# Fitting a nanobody to a patch of rings and acids

How does a protein cover greasy side chains when carboxylates sit right beside them? This site posed that problem, offering tryptophan, leucine and tyrosine among loops rich in aspartate and glutamate. Burying nonpolar surface is generally favorable, but burying a polar group without a partner is costly.

The target was a protein annotated as polyketide cyclase / dehydrase and lipid transport, possibly a single domain of it, and the binder was a nanobody. All structures and binding outcomes here were computed predictions, with nothing measured at the bench.

Target sequence: MIDDDVSDGPVVRLGKPGAGPGPARLSLSGPTQPYEDEPTLDFLVRADGPWGSVETSVRTWNGDGLDAFFASLAEDFRGWAGARTWHSLSYDLTLSAEHHPGGHVHLTWGIHDRAPSEEWHFEVTTVHAAGEDMRSLAGEIRTFLTSVAD

Starting nanobody: QVQLVESGGGLVQAGGSLRLSCAASGATDIIDAMTWFRQAPGKEREFVAAVILPYNYPTYLPSVKGRFTISRDNAKNTVYLQMSSLKPEDTAVYYCGGFRPYDDGWRGEFRYWGQGTQVTVSS

Backbone model:
Amino acid sequence: MIDDDVSDGPVVRLGKPGAGPGPARLSLSGPTQPYEDEPTLDFLVRADGPWGSVETSVRTWNGDGLDAFFASLAEDFRGWAGARTWHSLSYDLTLSAEHHPGGHVHLTWGIHDRAPSEEWHFEVTTVHAAGEDMRSLAGEIRTFLTSVAD
Amino acid sequence: QVQLVESGGGLVQAGGSLRLSCAASGATDIIDAMTWFRQAPGKEREFVAAVILPYNYPTYLPSVKGRFTISRDNAKNTVYLQMSSLKPEDTAVYYCGGFRPYDDGWRGEFRYWGQGTQVTVSS
């Protein structure tokens, strides 16, 4: 067997930015811990669409609290006012979460050139039912971020 | 312009506890993480713990996780490192640092450093 399958490692795949049909629009993949004496956890973020794709590396300290952020969103399944936000320390990846009437959470994922000289960024929105879908996503994020600790 | 002052170091027996403090003053609103590093004689500096602002998410060097706890007083610009179950290999000068994620990353450059506080753990 030729070992060229790019989908072998830990991955989080999110559907479409919206409710329409189509392939996964956003993925997190390739988690690594490049340094034994630091809490550095790197992973890839990729957005795909008919326009092409954008992929960048995100460097965090054990996820920069991304798992806690998603856990808090899942806990508040009844909703909240306005946007709740998260960002990686380097601002390579940003999130804005809004709870919409009808029980859906809209996650806007920002993929950025590094701050402060940012020359470009992309935003991709994924939509998730509040409650079970958000709890499942929070679990997937936690599993992903802890997948290299063993 | 940020100033960081550590305190709380000292001599302690193995298995003992210490609490380090790092008081930050000045233009502290530009700091995205407050950190503890340590350096033993003849060794390179190593990361110990950080709290990620503004929501105070903690992270730790694996060898101290479960023994050390980092926390921040939200009303003050003060970060604490509660150290327990101390071992002789924890002996080092402990430095507080203020981190900003500019340029090519967070890994190599802390903009603001304290003077350090000595922790000595006797067997």
């Amino acid at each position: 067997m030729i070992d060229d399958d790019v989908s072998d490692g830990p991955v989080v795949r999110l559907g479409k930015p919206g409710a329409g049909p189509g392939p996964a629009r956003l993925s997190l993949s390739g988690p690594t811990q490049p340094y034994e004496d630091e809490p550095t956890l790197d992973f890839l973020v990729r957005a795909d669409g008919p326009w092409g794709s954008v992929e960048t590396s995100v460097r965090t300290w054990n996820g920069d609290g991304l798992d806690a952020f998603f856990a808090s969103l899942a806990e508040d399944f009844r909703g909240w006012a306005g946007a709740r936000t998260w960002h990686s320390l380097s601002y390579d990846l940003t999130l804005s979460a809004e709870h919409h009437p009808g029980g859906h959470v809209h996650l806007t994922w920002g993929i950025h050139d590094r701050a402060p000289s940012e020359e470009w960024h992309f935003e991709v929105t994924t939509v998730h039912a509040a409650g079970e879908d958000m709890r499942s996503l929070a679990g997937e994020i936690r599993t992903f971020l802890t997948s290299v600790a063993d | 312009q940020v100033q960081l002052v550590e305190s709380g170091g000292g001599l302690v027996q193995a298995g003992g506890s210490l609490r380090l403090s790092c008081a930050a003053s000045g233009a502290t609103d530009i700091i995205d993480a407050m950190t503890w590093f340590r350096q033993a004689p003849g060794k390179e500096r190593e990361f110990v713990a950080a709290v990620i602002l503004p929501y105070n998410y903690p992270t730790y060097l694996p060898s101290v996780k479960g023994r050390f706890t980092i926390s921040r007083d939200n009303a003050k610009n003060t970060v604490y490192l509660q150290m327990s179950s101390l071992k002789p290999e924890d002996t080092a000068v402990y430095y507080c640092g203020g981190f900003r994620p500019y340029d090519d990353g967070w890994r190599g450059e802390f903009r603001y450093w304290g003077q350090g506080t000595q922790v000595t753990v006797s067997s």

Numbering runs sequentially along each chain, without an antibody scheme. A script chose the edits, always in the nanobody, and each design was built on and compared with the running best.

## Around the target's Trp61

The first design was Thr35Phe/Ala50His/Thr59Val. The nanobody's Thr35, in CDR1, and Ala50, in CDR2, both rested against the target's Trp61, while Thr59, also in CDR2, hydrogen-bonded to the target's Asn62. Predicted affinity fell, and the complex could not be placed with confidence. Two larger rings may have crowded the tryptophan, and valine had no hydroxyl to offer, but the effects could not be separated.

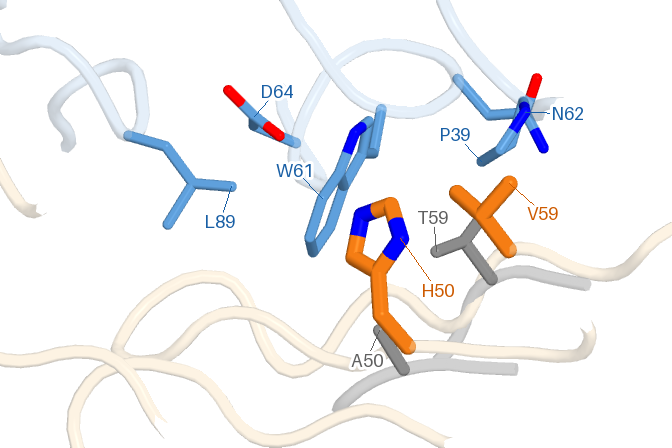
Ala50His and Thr59Val, laid onto the earlier pose near Trp61 and Asn62, with old side chains in gray, new ones in orange and target residues in blue. In every panel, a dashed line is a polar contact in that particular model; the text counts only contacts that most of the models share.

Tyr57Leu changed a CDR2 ring that lay against the target's Gly65 and Ala68. This design came out behind in the prediction, with no reliable pose. A flat ring can lie close to the backbone around a glycine, and branched leucine probably fitted less well.

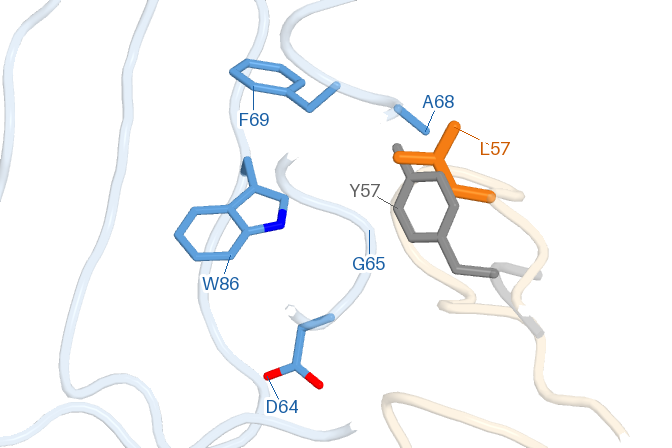
Tyr57Leu near the target's Gly65 and Ala68.

Ala50Tyr/Asp103Glu combined an edit at the alanine touching the target's Trp61 with one in CDR3, where Asp103 only grazed the target's Ala115. Predicted affinity dropped, and the pose was uncertain. Both designs with a ring at position 50 had now fallen behind, suggesting limited room, though neither tested it alone.

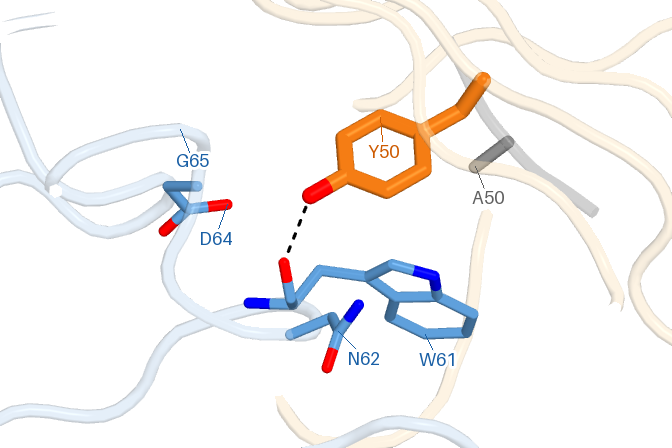
Ala50Tyr near the target's Trp61 and Asn62.

## CDR2 and the rim of the site

Next came Asp32Glu/Thr59Phe. Asp32, in CDR1, brushed the target's Leu89 and Tyr91, and Thr59 held its hydrogen bond to the target's Asn62. The pair came out ahead in the prediction and became the running best. Glu32 hydrogen-bonded to the target's His87, and Phe59 lay against its Pro39, Trp61 and Asn62. The nanobody's Tyr55 also gained a hydrogen bond to the His87 backbone, while framework Phe47 lost touch with Trp61. Either glutamate's longer reach or the ring's broader surface could have helped.

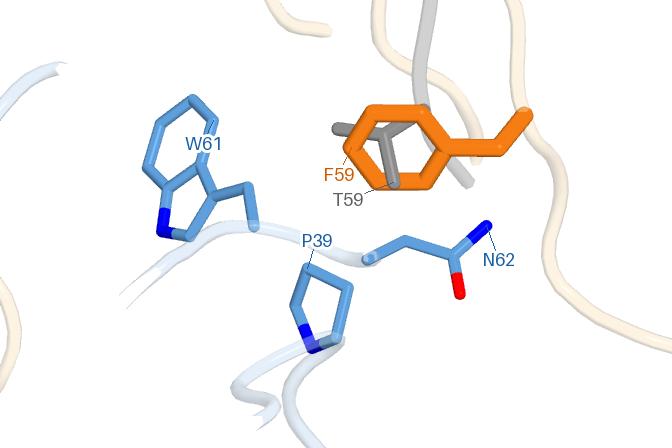
Thr59Phe beside the target's Pro39, Trp61 and Asn62.

Tyr55Asn/Phe59Thr/Arg100Asp followed. Tyr55, in CDR2, touched the target's Trp86 and bonded to its His87 backbone, Phe59 covered the patch just described, and Arg100, in CDR3, had no lasting contact. Predicted affinity rose sharply, and all three edits were carried forward.

Asn55 hydrogen-bonded to the backbone of the target's Asp64. The restored Thr59 bonded to the target's Asn62 again while still touching Pro39 and Trp61. Asp100 made no persistent contact, and the nanobody's Glu44 no longer sat near the target's like-charged Asp37. Better polar pairing was a plausible reason, though no single edit could claim the gain.

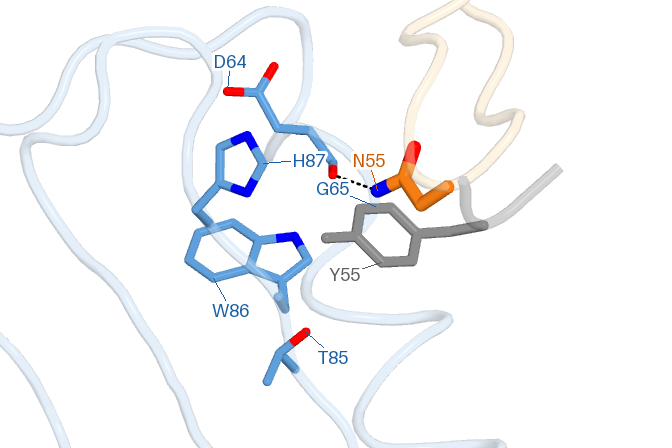
Tyr55Asn among the target's Asp64, Trp86 and His87.

Ile52Phe/Pro54Ile/Thr59Tyr altered three CDR2 residues. Ile52 touched the target's Asp64 and Leu89, Pro54 its His87, and Thr59 its Pro39, Trp61 and Asn62. The design came out far behind in the prediction, without a trustworthy pose. The combined bulk may have been too much, although position 59 had accepted a ring earlier.

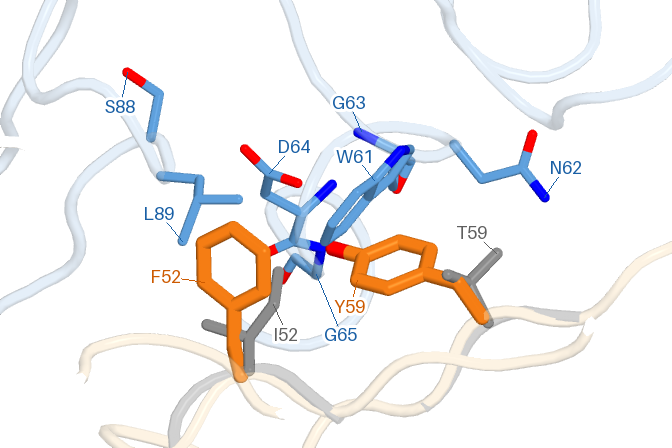
Thr59Tyr and Ile52Phe, laid onto the earlier pose near the target's Trp61, Asn62, Asp64 and Leu89.

Pro54Ala, on its own, replaced the proline resting on the target's His87. Predicted affinity rose, making this the running best. Ala54 had no steady contact, while the nanobody's Thr59 now nestled against the target's Asn62. The contacts did not readily explain the gain; releasing proline's backbone constraint may have let the loop settle.

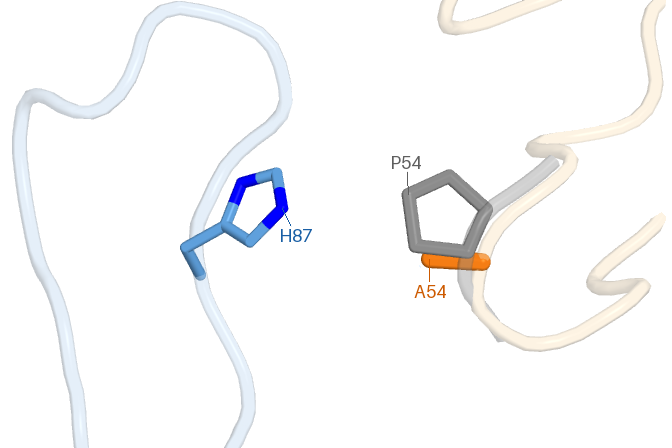
Pro54Ala beside the target's His87.

## CDR3 and the target's loops

Pro101Ile/Arg107Val changed two CDR3 residues. Pro101 sat against the target's Tyr91 and Pro116, and Arg107 lay on its Tyr35 while forming salt bridges with Asp37 and Glu38. Predicted affinity fell steeply. Ile101 only skimmed its neighbors, and Val107 touched the target's Glu38, Pro39 and Trp61 with no charge to offer. The nanobody's Glu32 also lost the hydrogen bond it had by then made to the target's Tyr91. New packing apparently could not replace these interactions.

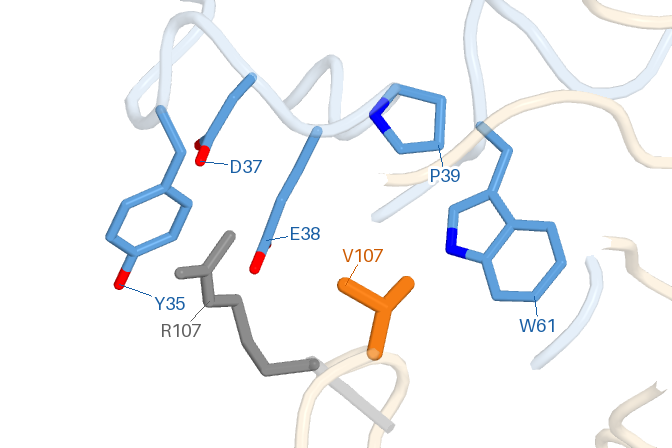
Arg107Val near the target's Tyr35, Asp37 and Glu38.

Pro101Arg/Arg107Pro swapped the same two residues, the proline on the target's Tyr91 and Pro116 and the arginine paired with its acids. This too came out far behind in the prediction. Arg101 kept only the target's Tyr91, Pro107 touched its Tyr35 and Glu38 without salt bridges, and the nanobody's Glu32 again let go of Tyr91. Net charge was unchanged, so the placement of charge, or of the proline, probably mattered.

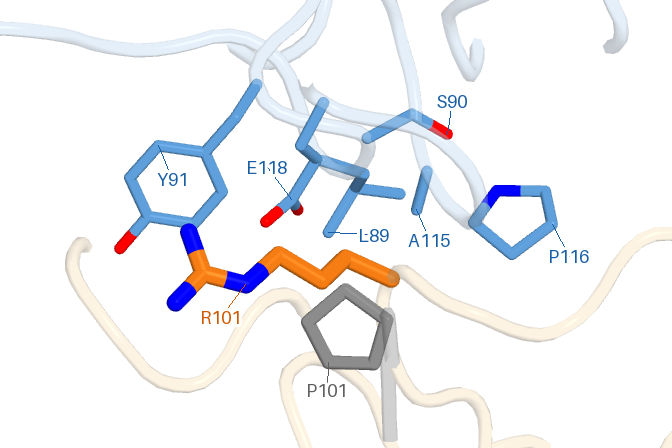
Pro101Arg near the target's Tyr91 and Pro116.

## From the target's Asp64 loop to Leu89

In Tyr57Trp/Thr59His/Phe110Arg, the original Tyr57 lay on the target's Asp64 and Gly65 and hydrogen-bonded to its Asn62 backbone. Thr59 touched the target's Pro39, Trp61 and Asn62, and Phe110, in CDR3, grazed Trp61. Predicted affinity dropped a long way, and no dependable pose emerged. Larger CDR2 side chains or a new charge near the tryptophan could have been responsible.

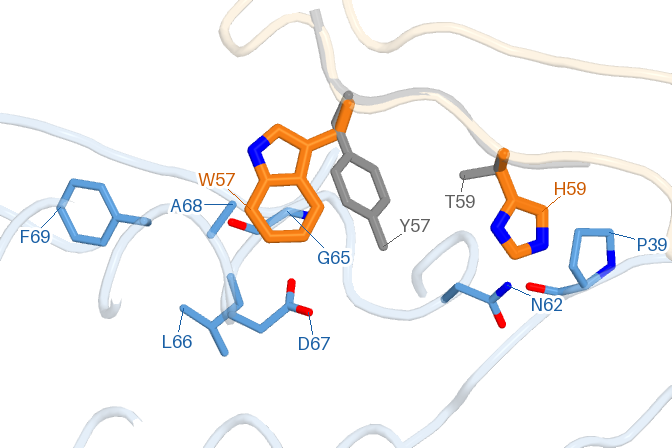
Tyr57Trp and Thr59His, laid onto the earlier pose near the target's Pro39, Asn62 and Gly65.

Asn55Asp turned the amide bonded to the target's Asp64 backbone into a carboxylate of nearly the same shape. The predicted loss of affinity was large. Asp55 hardly reached Asp64, the nanobody's Tyr57 lost its backbone hydrogen bond, and its Phe47 came away from the target's Glu38 and Trp61. Aspartate cannot donate a side-chain hydrogen bond as asparagine does, and its charge was probably unwelcome beside another acid.

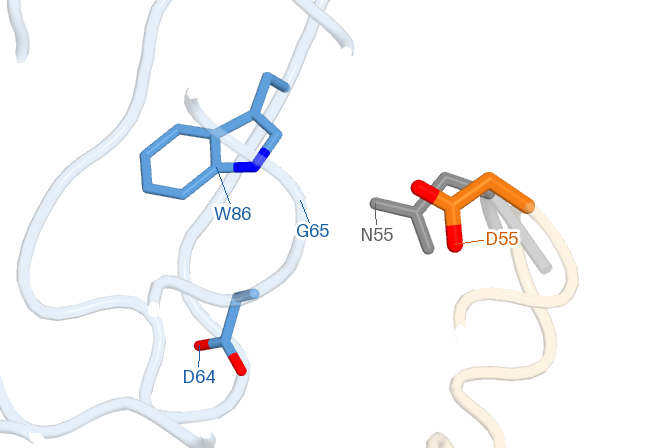
Asn55Asp beside the target's Asp64.

Glu32Ile/Thr59Tyr/Pro101Tyr involved all three CDRs. Glu32 hydrogen-bonded to the target's Tyr91, Pro101 touched Tyr91 and Pro116, and Thr59 sat against Pro39, Trp61 and Asn62. The design finished far behind in the prediction, its pose unresolved. Changing two partners of Tyr91 together may have been costly, but the edit at 59 could also have contributed.

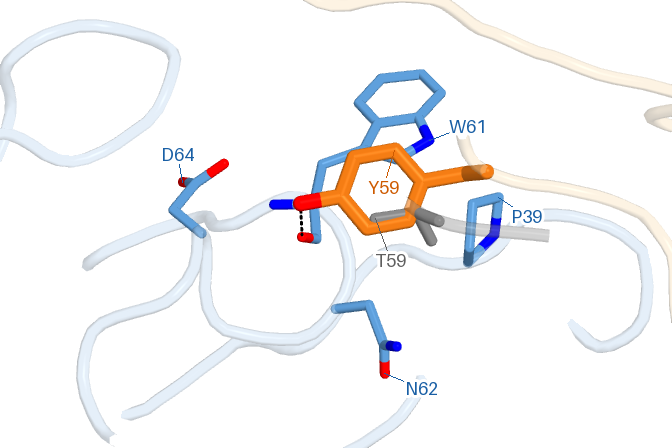
Thr59Tyr near the target's Pro39, Trp61 and Asn62.

Ile52Val/Phe99Met kept both positions nonpolar. Ile52 touched the target's Asp64 and Leu89, and Phe99, in CDR3, also leaned on Leu89. Predicted affinity fell heavily, leaving no credible pose. A shorter branch and a flexible chain may have covered the leucine poorly, which would make shape as important as greasiness.

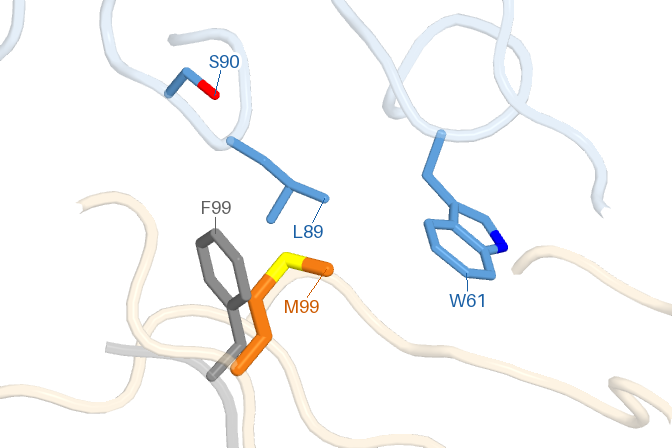
Phe99Met near the target's Trp61 and Leu89.

Then came Tyr57Phe/Pro58Thr/Tyr102Arg. Tyr57 lay on the target's Asp64 and Gly65 and bonded to its Asn62 backbone, neighboring Pro58 had no regular contact, and Tyr102, in CDR3, touched the target's Pro116. Predicted affinity was essentially unchanged, so the running best stayed. Phe57 lost the hydrogen bond but lay against all three residues, Thr58 made no steady contact, and Arg102 still reached Pro116. The ring at 57 seemed to matter more than its hydroxyl, unless the other edits compensated.

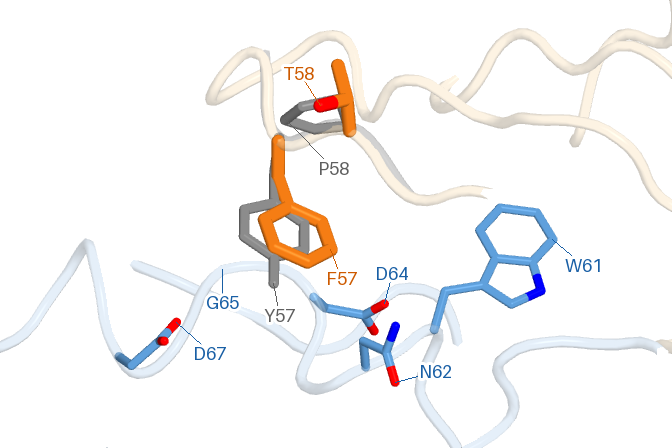
Tyr57Phe and Pro58Thr near the target's Asn62, Asp64 and Gly65.

Tyr57Arg replaced that same ring, on the target's Asp64 and Gly65, with a positive side chain. It came out well behind in the prediction, by a wide margin and with the pose in doubt. A nearby acid was apparently not enough: as with leucine, the likely cost was losing an aromatic face.

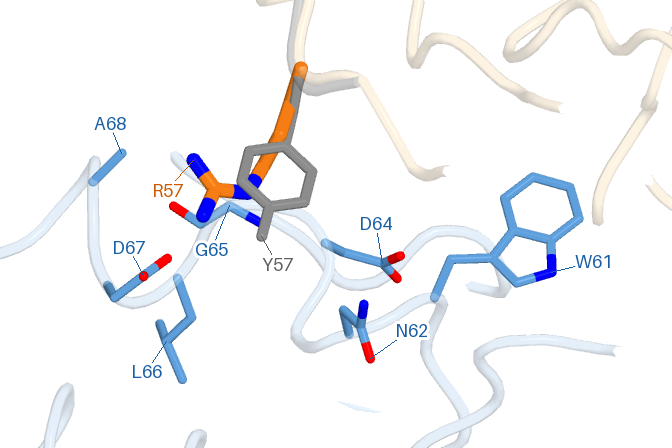
Tyr57Arg, laid onto the earlier pose near the target's Asp64, Gly65 and Asp67.

## CDR3 across the center

Tyr102Arg/Trp106Tyr/Arg111His stayed within CDR3. Tyr102 touched the target's Pro116, and Arg111 had no stable contact. Trp106 spanned the target's Arg59, Thr60, Trp61 and Leu89 and hydrogen-bonded to its Ser90. Predicted affinity plunged. Arg102 touched the target's Ala115 and Pro116, but neither Tyr106 nor His111 held any contact. Since Arg102 had appeared in a neutral design, losing the broad indole was the likeliest cause, though it was not isolated.

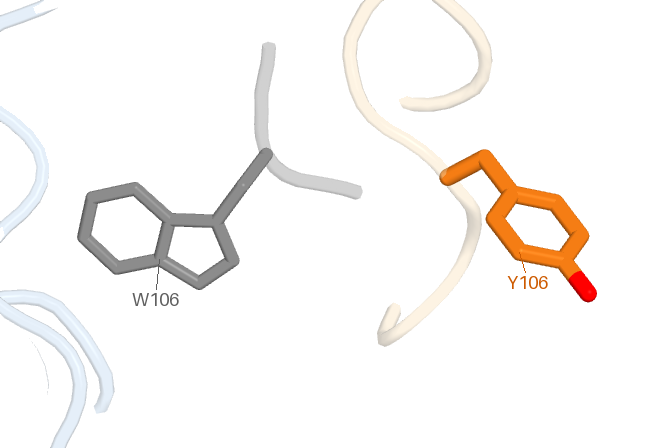
Trp106Tyr, with the old binder laid onto the new pose and no target residue near enough to draw.

Phe99Tyr added a hydroxyl to the ring resting on the target's Leu89. Predicted affinity declined. Tyr99 kept that contact and the nanobody's Phe110 gained one with the target's Trp61, but Trp106 lost its hydrogen bond to the target's Ser90. The hydroxyl may have disturbed its neighbors in a largely nonpolar spot.

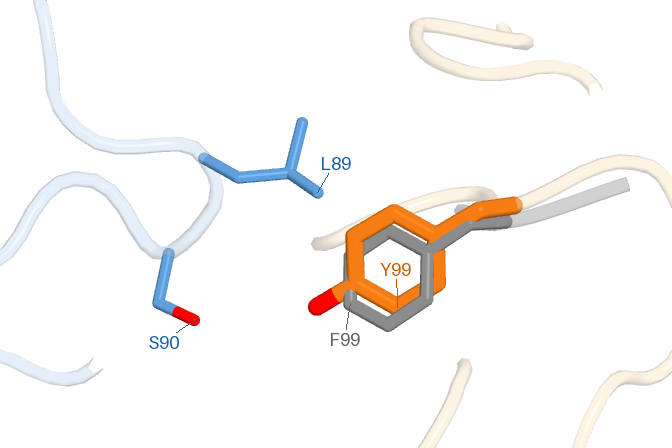
Phe99Tyr beside the target's Leu89 and Ser90.

Pro58Thr/Tyr102Arg/Gly108Leu changed two residues without steady contacts, Pro58 and CDR3's Gly108, plus the tyrosine on the target's Pro116. It came out far behind in the prediction. Thr58 stayed unengaged and Arg102 kept Pro116. Leu108 touched the target's Glu38 and Trp61, with a backbone hydrogen bond to Glu38, while the nanobody's Phe47 lost both partners. The other two edits had appeared in the neutral design, so leucine was the likely cause, perhaps displacing Phe47 or restricting the loop.

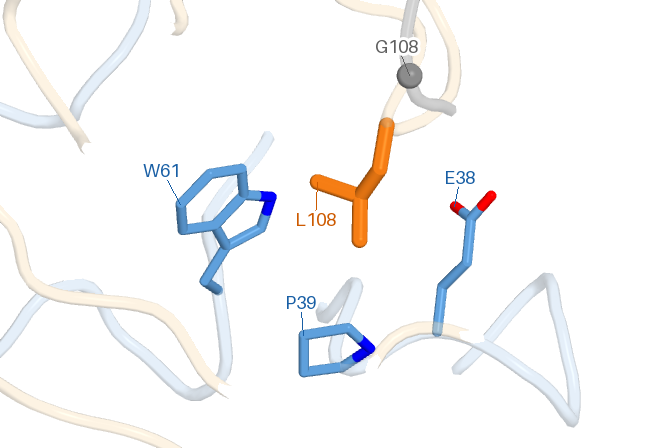
Gly108Leu near the target's Glu38, Pro39 and Trp61.

## What this target wants from a binder

The best design overall carried Asp32Glu/Pro54Ala/Tyr55Asn/Arg100Asp. It came out far ahead of the start in the prediction, with a confidently modelled interface.

Final nanobody: QVQLVESGGGLVQAGGSLRLSCAASGATDIIEAMTWFRQAPGKEREFVAAVILANNYPTYLPSVKGRFTISRDNAKNTVYLQMSSLKPEDTAVYYCGGFDPYDDGWRGEFRYWGQGTQVTVSS

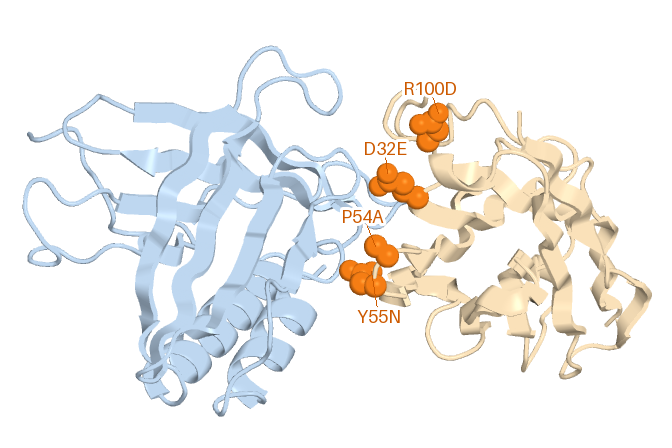
The final complex, with the target in pale blue, the nanobody in pale orange and side chains that differ from the start as orange spheres.

At the center, the predictions favored a close, mostly nonpolar fit. The nanobody's small Thr35, Ala50 and Thr59 joined Phe47 and the broad Trp106 around the target's Trp61, while Ile52 and Phe99 covered its Leu89. Position 57 did best with tyrosine or phenylalanine against the target's Gly65, and alanine beat proline at 54.

At the rim, they favored well-placed polar groups: the nanobody's neutral Asn55 at the target's Asp64 backbone, Arg107 at its Asp37 and Glu38, and Glu32, alongside Pro101, at its Tyr91.

They disfavored an acid at nanobody position 55, leucine or arginine at 57, and a hydroxyl on the ring at 99. Less certainly, because the edits came in groups, they disfavored added bulk at 35, 50 and 108 and replacing Ile52, Pro101, Trp106 or Arg107. New contacts that came at the expense of established ones often left predicted affinity lower.